A minibinder along the edge strand of HypA

An arginine projected from an exposed strand of HypA, offering a positive charge in the middle of the binding site. On the other face of that strand, hydrophobic side chains lay next to a helix. This hydrogenase maturation factor from Gammaproteobacteria was the target for a minibinder of 68 residues. Every structure and binding outcome described here was a computational estimate, and none was measured.

The target sequence: MHELSLCDDLLGQVLALGRQHQARSIVGITVHVGGLSGVEPMLLATAFEICRVGTLAEQARLVLEPIPVRVHCNHCGIESETPNNHLQCPVCQSPDTDMVSGDELILARVELDTACV

The starting binder: SRITIDVTVFRFFIDGNEIDVVLLIWRDGDKEPRYFAFIKINGKQYPKIELTKDEYYALEDGLKILQQ

Co-folded model of the target and the binder:
Amino acid sequence: MHELSLCDDLLGQVLALGRQHQARSIVGITVHVGGLSGVEPMLLATAFEICRVGTLAEQARLVLEPIPVRVHCNHCGIESETPNNHLQCPVCQSPDTDMVSGDELILARVELDTACV
Amino acid sequence: SRITIDVTVFRFFIDGNEIDVVLLIWRDGDKEPRYFAFIKINGKQYPKIELTKDEYYALEDGLKILQQ
């Protein structure tokens, strides 16, 4: 399962951070999901339900934040969000754009509960 | 104690190698944030270094330019 493998990788990063800081538990996990990442958010969330069992993250709150596609237009020079995850400039309609963001699947935030003040 | 770690990752593919530059902001309540960076090369993680705030944002800005 594509989403199950991605979940395993993301959770591995979270658990490593928890171990490095001697966390008692993982409280929250925030992941940025780009519109052109190729990841189905609902399937990723389901995969997390499976992967987190028996780990420090078993009770963690998962937040999946959609990230819109942004482009830099080489014709008019404007950086903008595109509707419907298209790569055409929404201002001048030029197809000559470079994607700035929107293809990522990234761990963005981890919240830990620790014993120390 | 509640610790929040903000993670920002820049991925590059250079000469067949996958390089992640990982930036961290470590927040512990009302204390001043701490800033770190580390790299991964083909999945192998190297030790993180602590940065000043100014170094962190200068590095982030530079990486944004390189990733365009």

In the starting model, the binder's first strand ran antiparallel to the target's strand, with binder S1, I3, I5 and V7 making backbone hydrogen bonds to target T114, L112, V110 and A108, respectively. Binder D6 formed a salt bridge with that arginine, R109, and binder W26 rested against H21 of the target helix. Each round mutated the best design so far, which I will call the template.

In round 1, once S1F was introduced, the design became a weaker predicted binder, and the mutation was dropped. At the tip of the first strand, serine had bonded through its backbone to target T114 and touched V117. Phenylalanine could not be placed reliably, so the structural cause remained uncertain.

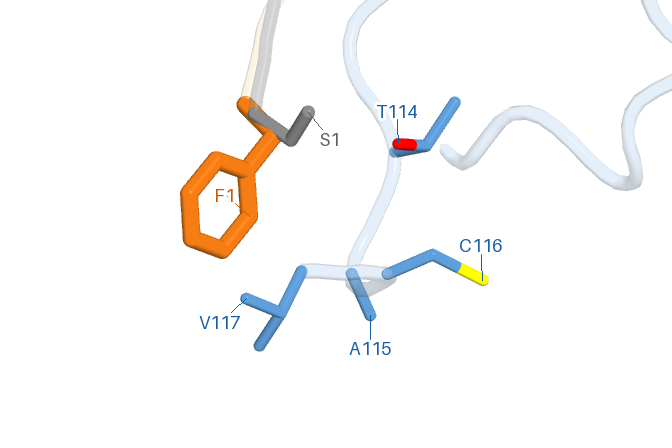
S1F is shown near target T114, C116 and V117, with the old side chain gray, the new one orange and target residues blue. Each close-up shows one of several predicted models, with close polar atoms joined by dashes; some don't hold up in repeat predictions, and the text doesn't count them.

Introduced into the template in round 2, D28L produced essentially no change in computed binding and was not kept. Neither aspartate nor leucine held a stable contact with the target from this binder loop, which probably explained why losing the charge mattered so little.

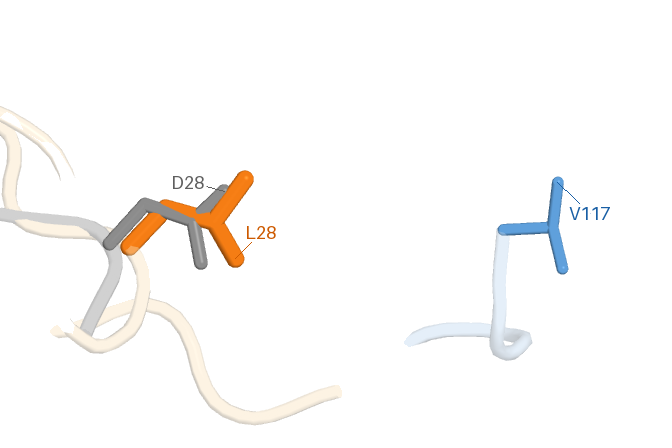
D28L is shown with target V117.

In round 3, the R2V form was predicted to grip the target about as tightly, so the template stood. The arginine, on the first strand, had lain against target V27 and E111, whereas valine only grazed E111 and L112. Binder S1 gained a hydrogen bond to target T114, perhaps offsetting the lost packing.

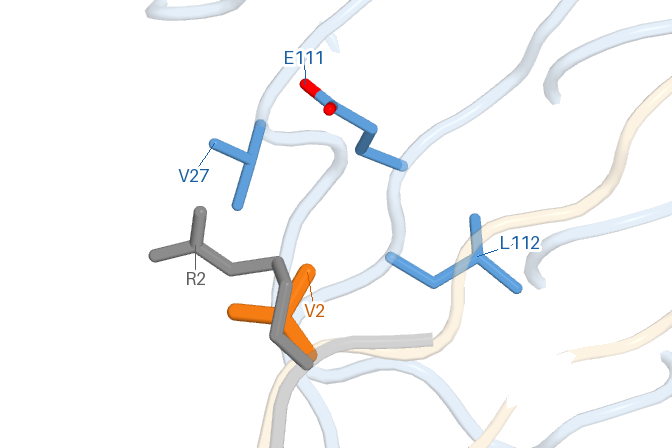
R2V is shown beside target V27, E111 and L112.

Introducing V9F in round 4 left predicted affinity about the same, and valine stayed. Farther along the first strand, it had touched target I106, while phenylalanine found no lasting partner. That contact apparently contributed little.

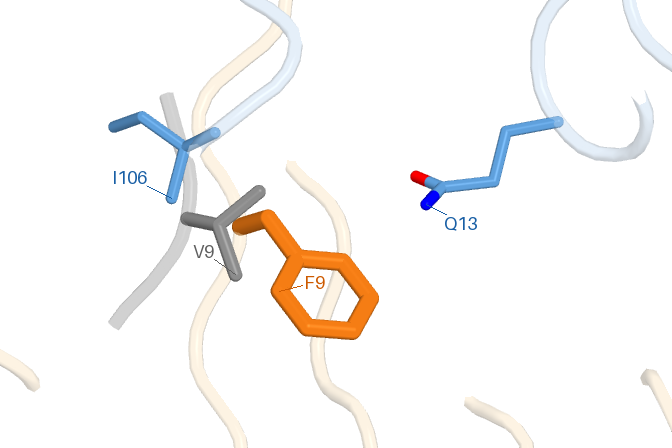
V9F is shown with target Q13 and I106.

With I5H in round 5, the design became neither a tighter nor a weaker binder in the model, and the template was retained. In the middle of the strand, isoleucine had packed against target L17 and L112. Histidine kept L17 and the backbone bond to V110, and added a hydrogen bond to target H21. Binder I3 picked up target H21 and L112, and binder S1 added a bond to T114. These gains may have balanced the cost of a polar ring among leucines.

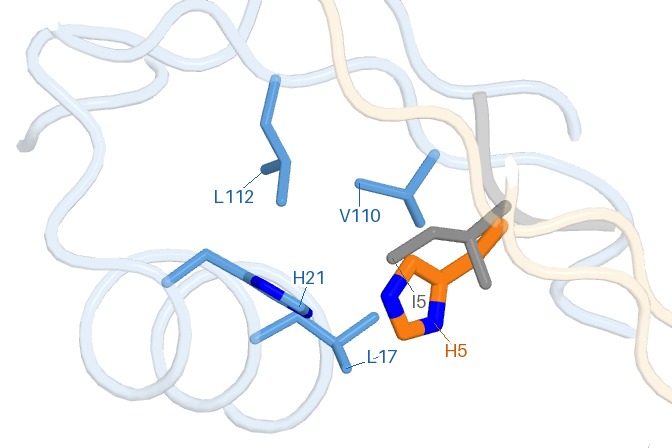
I5H is shown among target L17, H21, V110 and L112.

Placed in the template in round 6, V7I produced a gain in predicted binding and was carried forward. Valine had packed against target A108 and paired with its backbone. Isoleucine did both and also reached target L107, while binder S1 added a hydrogen bond to T114. The extra carbon plausibly covered more hydrophobic surface while preserving the beta branching that suits a strand.

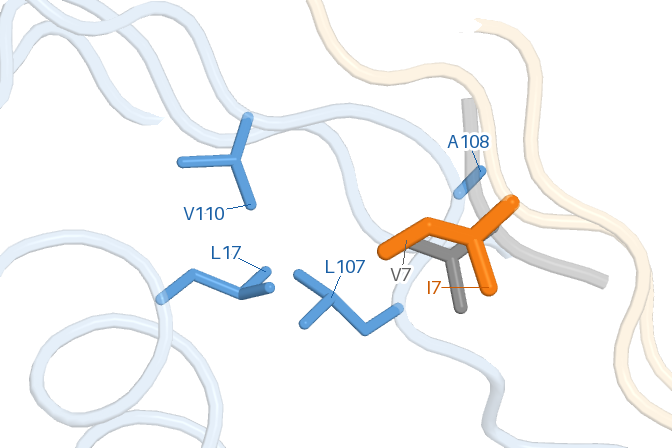
V7I is shown among target L17, L107, A108 and V110.

The I7P form, in round 7, was predicted to grip the target far less tightly and was discarded. Proline touched target L17 and L107, but the packing and backbone bond with A108 disappeared. Proline has no amide hydrogen to donate and fits strands poorly, so broken pairing was the likely cause. New contacts from binder R2, I5 and L24 did not make up for it.

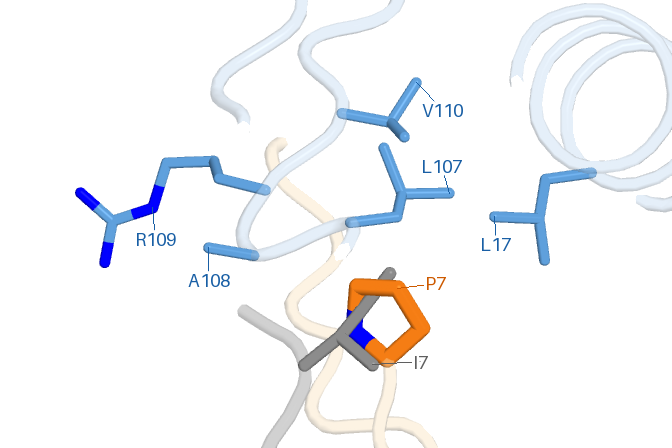
I7P is shown with target L17 and the stretch from L107 to V110.

Introducing R2L in round 8 left computed affinity essentially unchanged, and the template kept its arginine. Both side chains leaned on target V27, suggesting that this contact needed only a stretch of hydrocarbon, which either could supply.

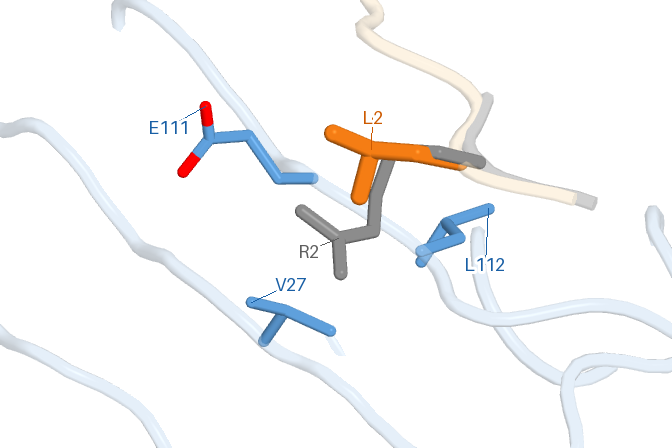
R2L is shown near target V27, E111 and L112.

Once R2F+Q68I was introduced in round 9, the design was predicted to bind neither more tightly nor more weakly, and neither mutation was kept. Phenylalanine preserved the contact with target V27 and added D113, an acidic residue with little to offer a nonpolar ring. Position 68, at the binder's tail, had no persistent target contact before or after.

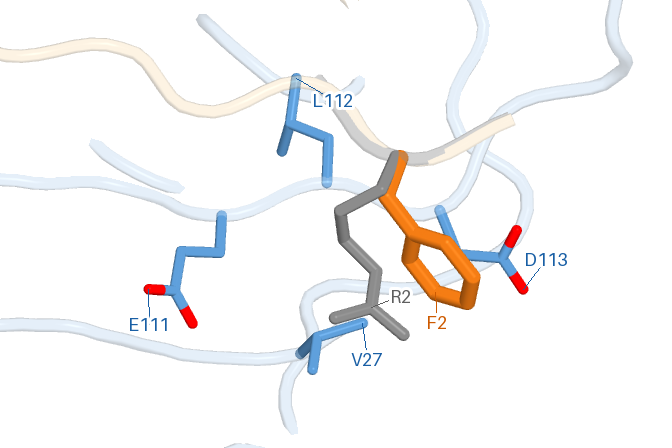
R2F is shown with target V27, E111, L112 and D113.

Introduced into the template in round 10, T4N produced a loss in modelled binding and was set aside. Threonine had packed across the paired strands against target R109 and E111. Asparagine held only E111, which binder R2 now touched as well. Losing R109 may have mattered, as may asparagine's weaker preference for strands.

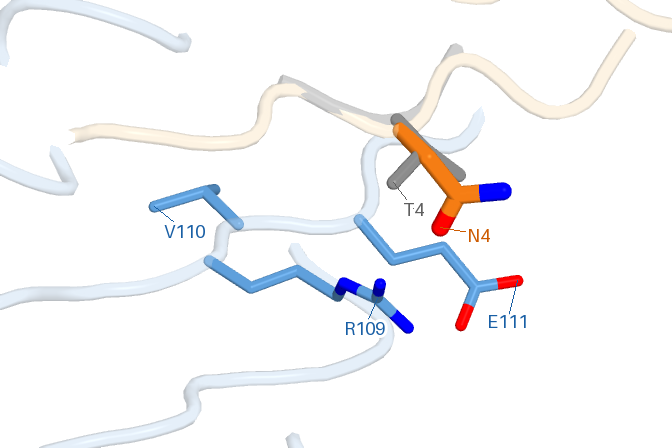
T4N is shown opposite target R109, V110 and E111.

In round 11, the I3Y form gripped the target less tightly in the prediction, so isoleucine stayed. Both residues made the backbone bond to target L112, and the larger ring added no packing of its own. Nearby, target E111 traded its contact with binder T4 for one with R2, and binder I5 reached target H21. Tyrosine's bulk may have disturbed the strand, though these shifts gave no clear explanation.

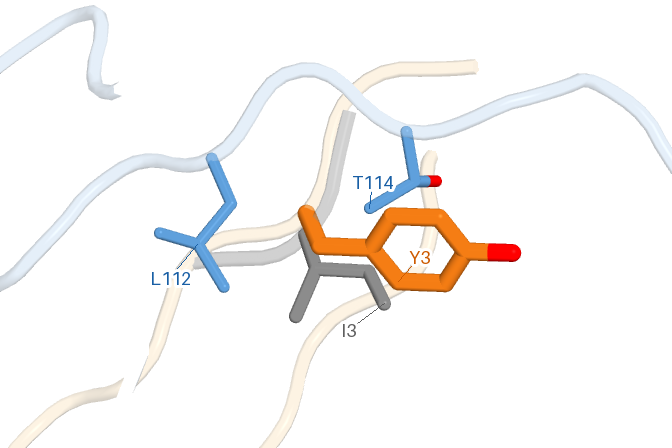
I3Y is shown beside target L112 and T114.

Introducing K48Q+G62F in round 12 increased predicted affinity, and the pair entered the template. In a binder loop, lysine had made no regular target contact, while glutamine just brushed Q20 on the target helix. Position 62, in the binder's helix, engaged the target as neither glycine nor phenylalanine. Replacing a helical glycine can steady a fold, but the contacts did not explain the gain, and neither mutation was tested alone.

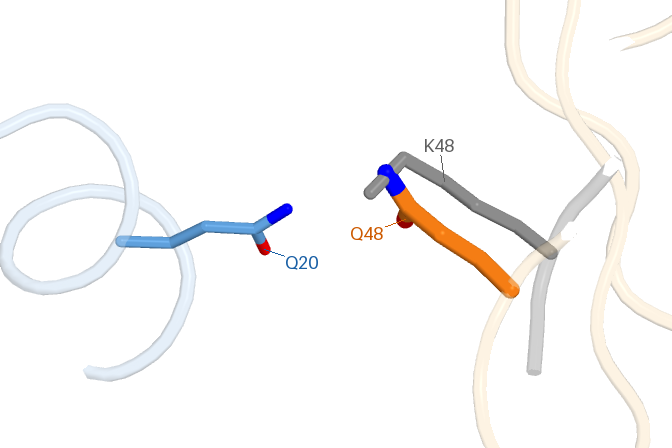
K48Q is shown with target Q20.

With S1H in round 13, the design became neither a tighter nor a weaker predicted binder, and serine remained. Histidine preserved the backbone pairing with target T114, exchanged the other T114 hydrogen bond for one to D113, and touched C116. The strand's tip seemed to accommodate this polar ring without profiting from it.

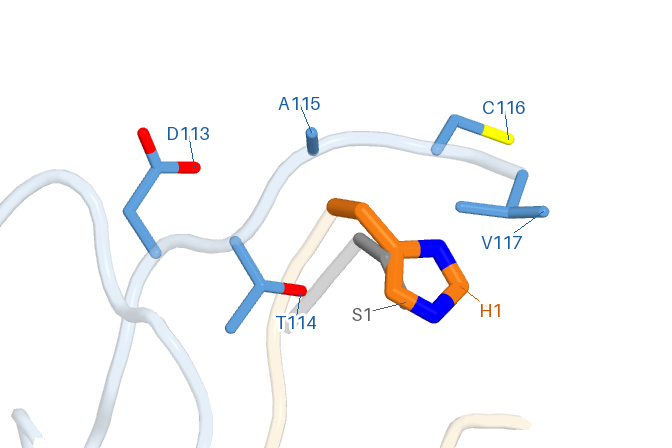
S1H is shown along target residues D113 to V117.

Put into the template in round 14, R2Q produced no net change in computed binding and was not adopted. Here arginine had only skimmed target L112. Glutamine formed a hydrogen bond with target E111, and binder I5 gained contact with L112. A surface hydrogen bond competes with water, which may be why it brought so little.

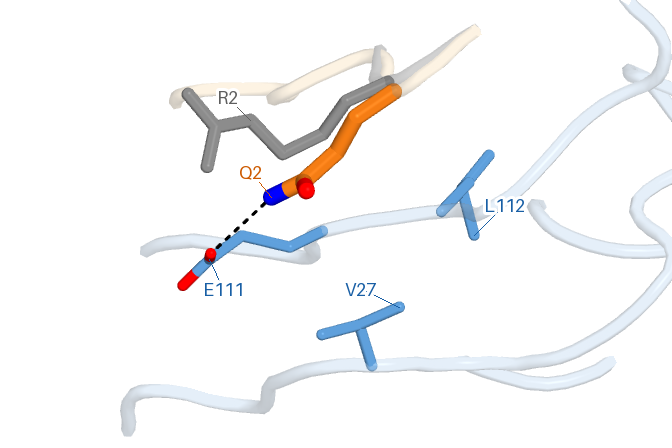
R2Q is shown near target V27, E111 and L112.

The I5L form, in round 15, was predicted to grip the target far more tightly and became the template. Isoleucine had rested on target L17, whereas leucine lay against H21 and L112, with the backbone bond to V110 intact. Binder I7 and L24 now met target L17, and I7 also reached R109, although binder S1 lost its extra bond to T114. Leucine is the same size as isoleucine but branches one carbon farther out, and that shape probably let the surrounding hydrophobic side chains fit together better.

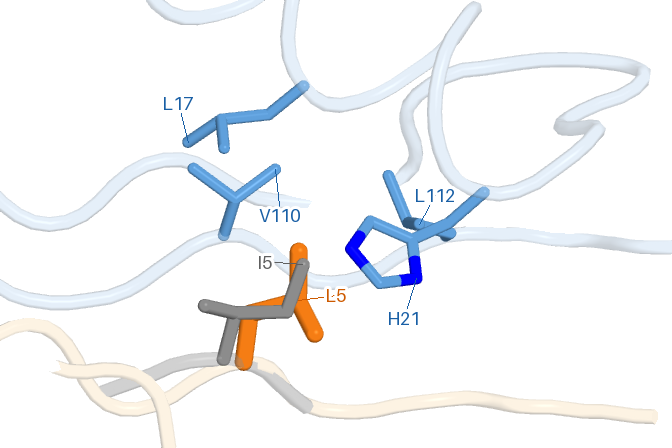
I5L is shown among target L17, H21, V110 and L112.

Introducing T4I+L5I in round 16 decreased predicted affinity, and the template was unchanged. Binder I4 kept target R109 and added E111, while I5 touched L17 as well as H21 and L112. Binder R2 gained a salt bridge to E111, and S1 regained its extra bond to T114. However, binder I7 and L24 lost target L17, and I7 lost R109. Undoing the leucine likely drove the loss, given the previous round, while the effect of T4I alone remained unknown.

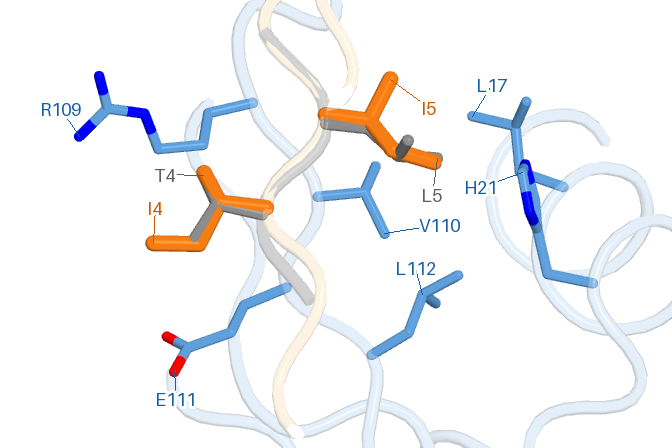
T4I+L5I is shown with target L17, H21, R109, E111 and L112.

Once I3V was introduced in round 17, the design was computed to bind about as well as before, so isoleucine was retained. Valine kept the backbone bond to target L112 and packed against L112 and T114, while binder K40 gained a hydrogen bond to target Q13. A smaller branched residue evidently fitted, but the added contacts brought no predicted advantage.

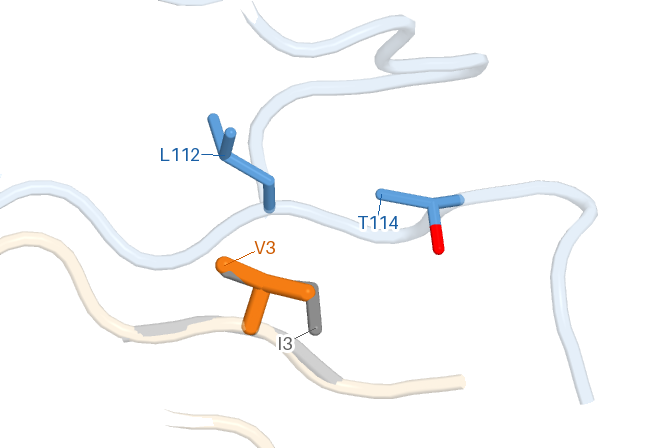
I3V is shown beside target L112 and T114.

Introduced into the template in round 18, R2F produced a loss in predicted binding and was rejected. Arginine had touched target V27, and phenylalanine touched V27 and D113, just as in round 9, when the outcome was neutral. The contacts did not explain the difference, which could have reflected the changed template or the absence of Q68I.

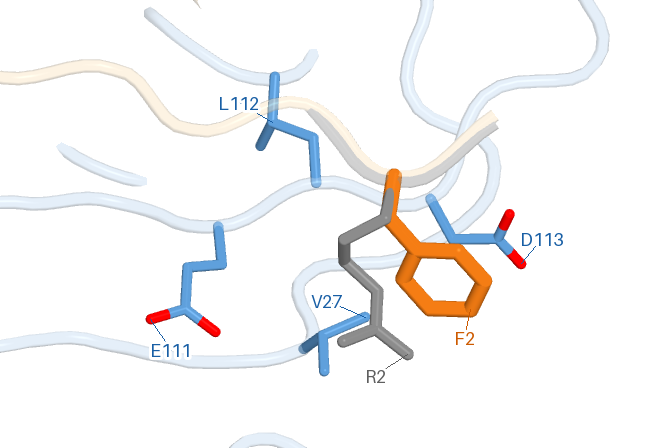
R2F is shown near target V27, E111, L112 and D113.

The best design overall was therefore the template from round 15, carrying I5L+V7I+K48Q+G62F. It was predicted to bind far better than the start, and its interface was modelled with confidence.

Its sequence: SRITLDITVFRFFIDGNEIDVVLLIWRDGDKEPRYFAFIKINGKQYPQIELTKDEYYALEDFLKILQQ

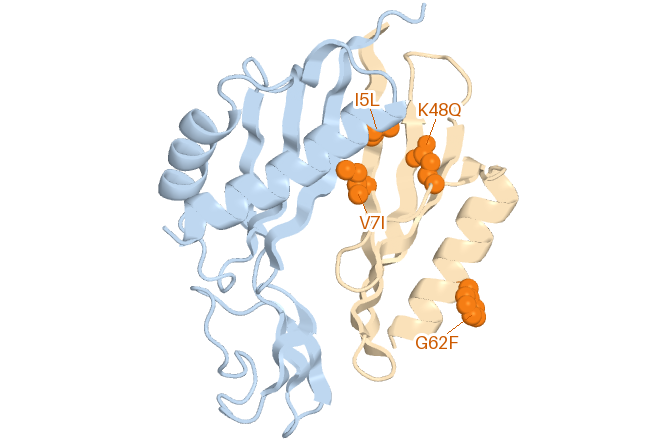
The whole final complex is shown with the target pale blue, the binder pale orange and the side chains that differ from the start as orange spheres.

So what did this target want? The predictions favored an unbroken binder strand, with positions 1, 3, 5 and 7 paired to the backbone of target T114, L112, V110 and A108. The clearest preferences were for aliphatic side chains of a particular shape: leucine at 5, against target H21 and L112, and isoleucine at 7, against L17, L107 and A108. On the other face, binder T4 and D6 met target R109 with packing and a complementary charge. The target helix was covered by binder L24 and F38 at L17, by W26 and F36 at H21, and by Q48 at Q20 and H21, though Q48 was favored only in company with F62.

Near the strand's tip, the predictions accepted serine or histidine at binder position 1, isoleucine or valine at 3, and several side chains at 2. They argued against phenylalanine at 1, tyrosine at 3, asparagine at 4 and, in the best design, phenylalanine at 2. Most strongly, they disfavored proline at 7, where the target's backbone needed a hydrogen bonding partner.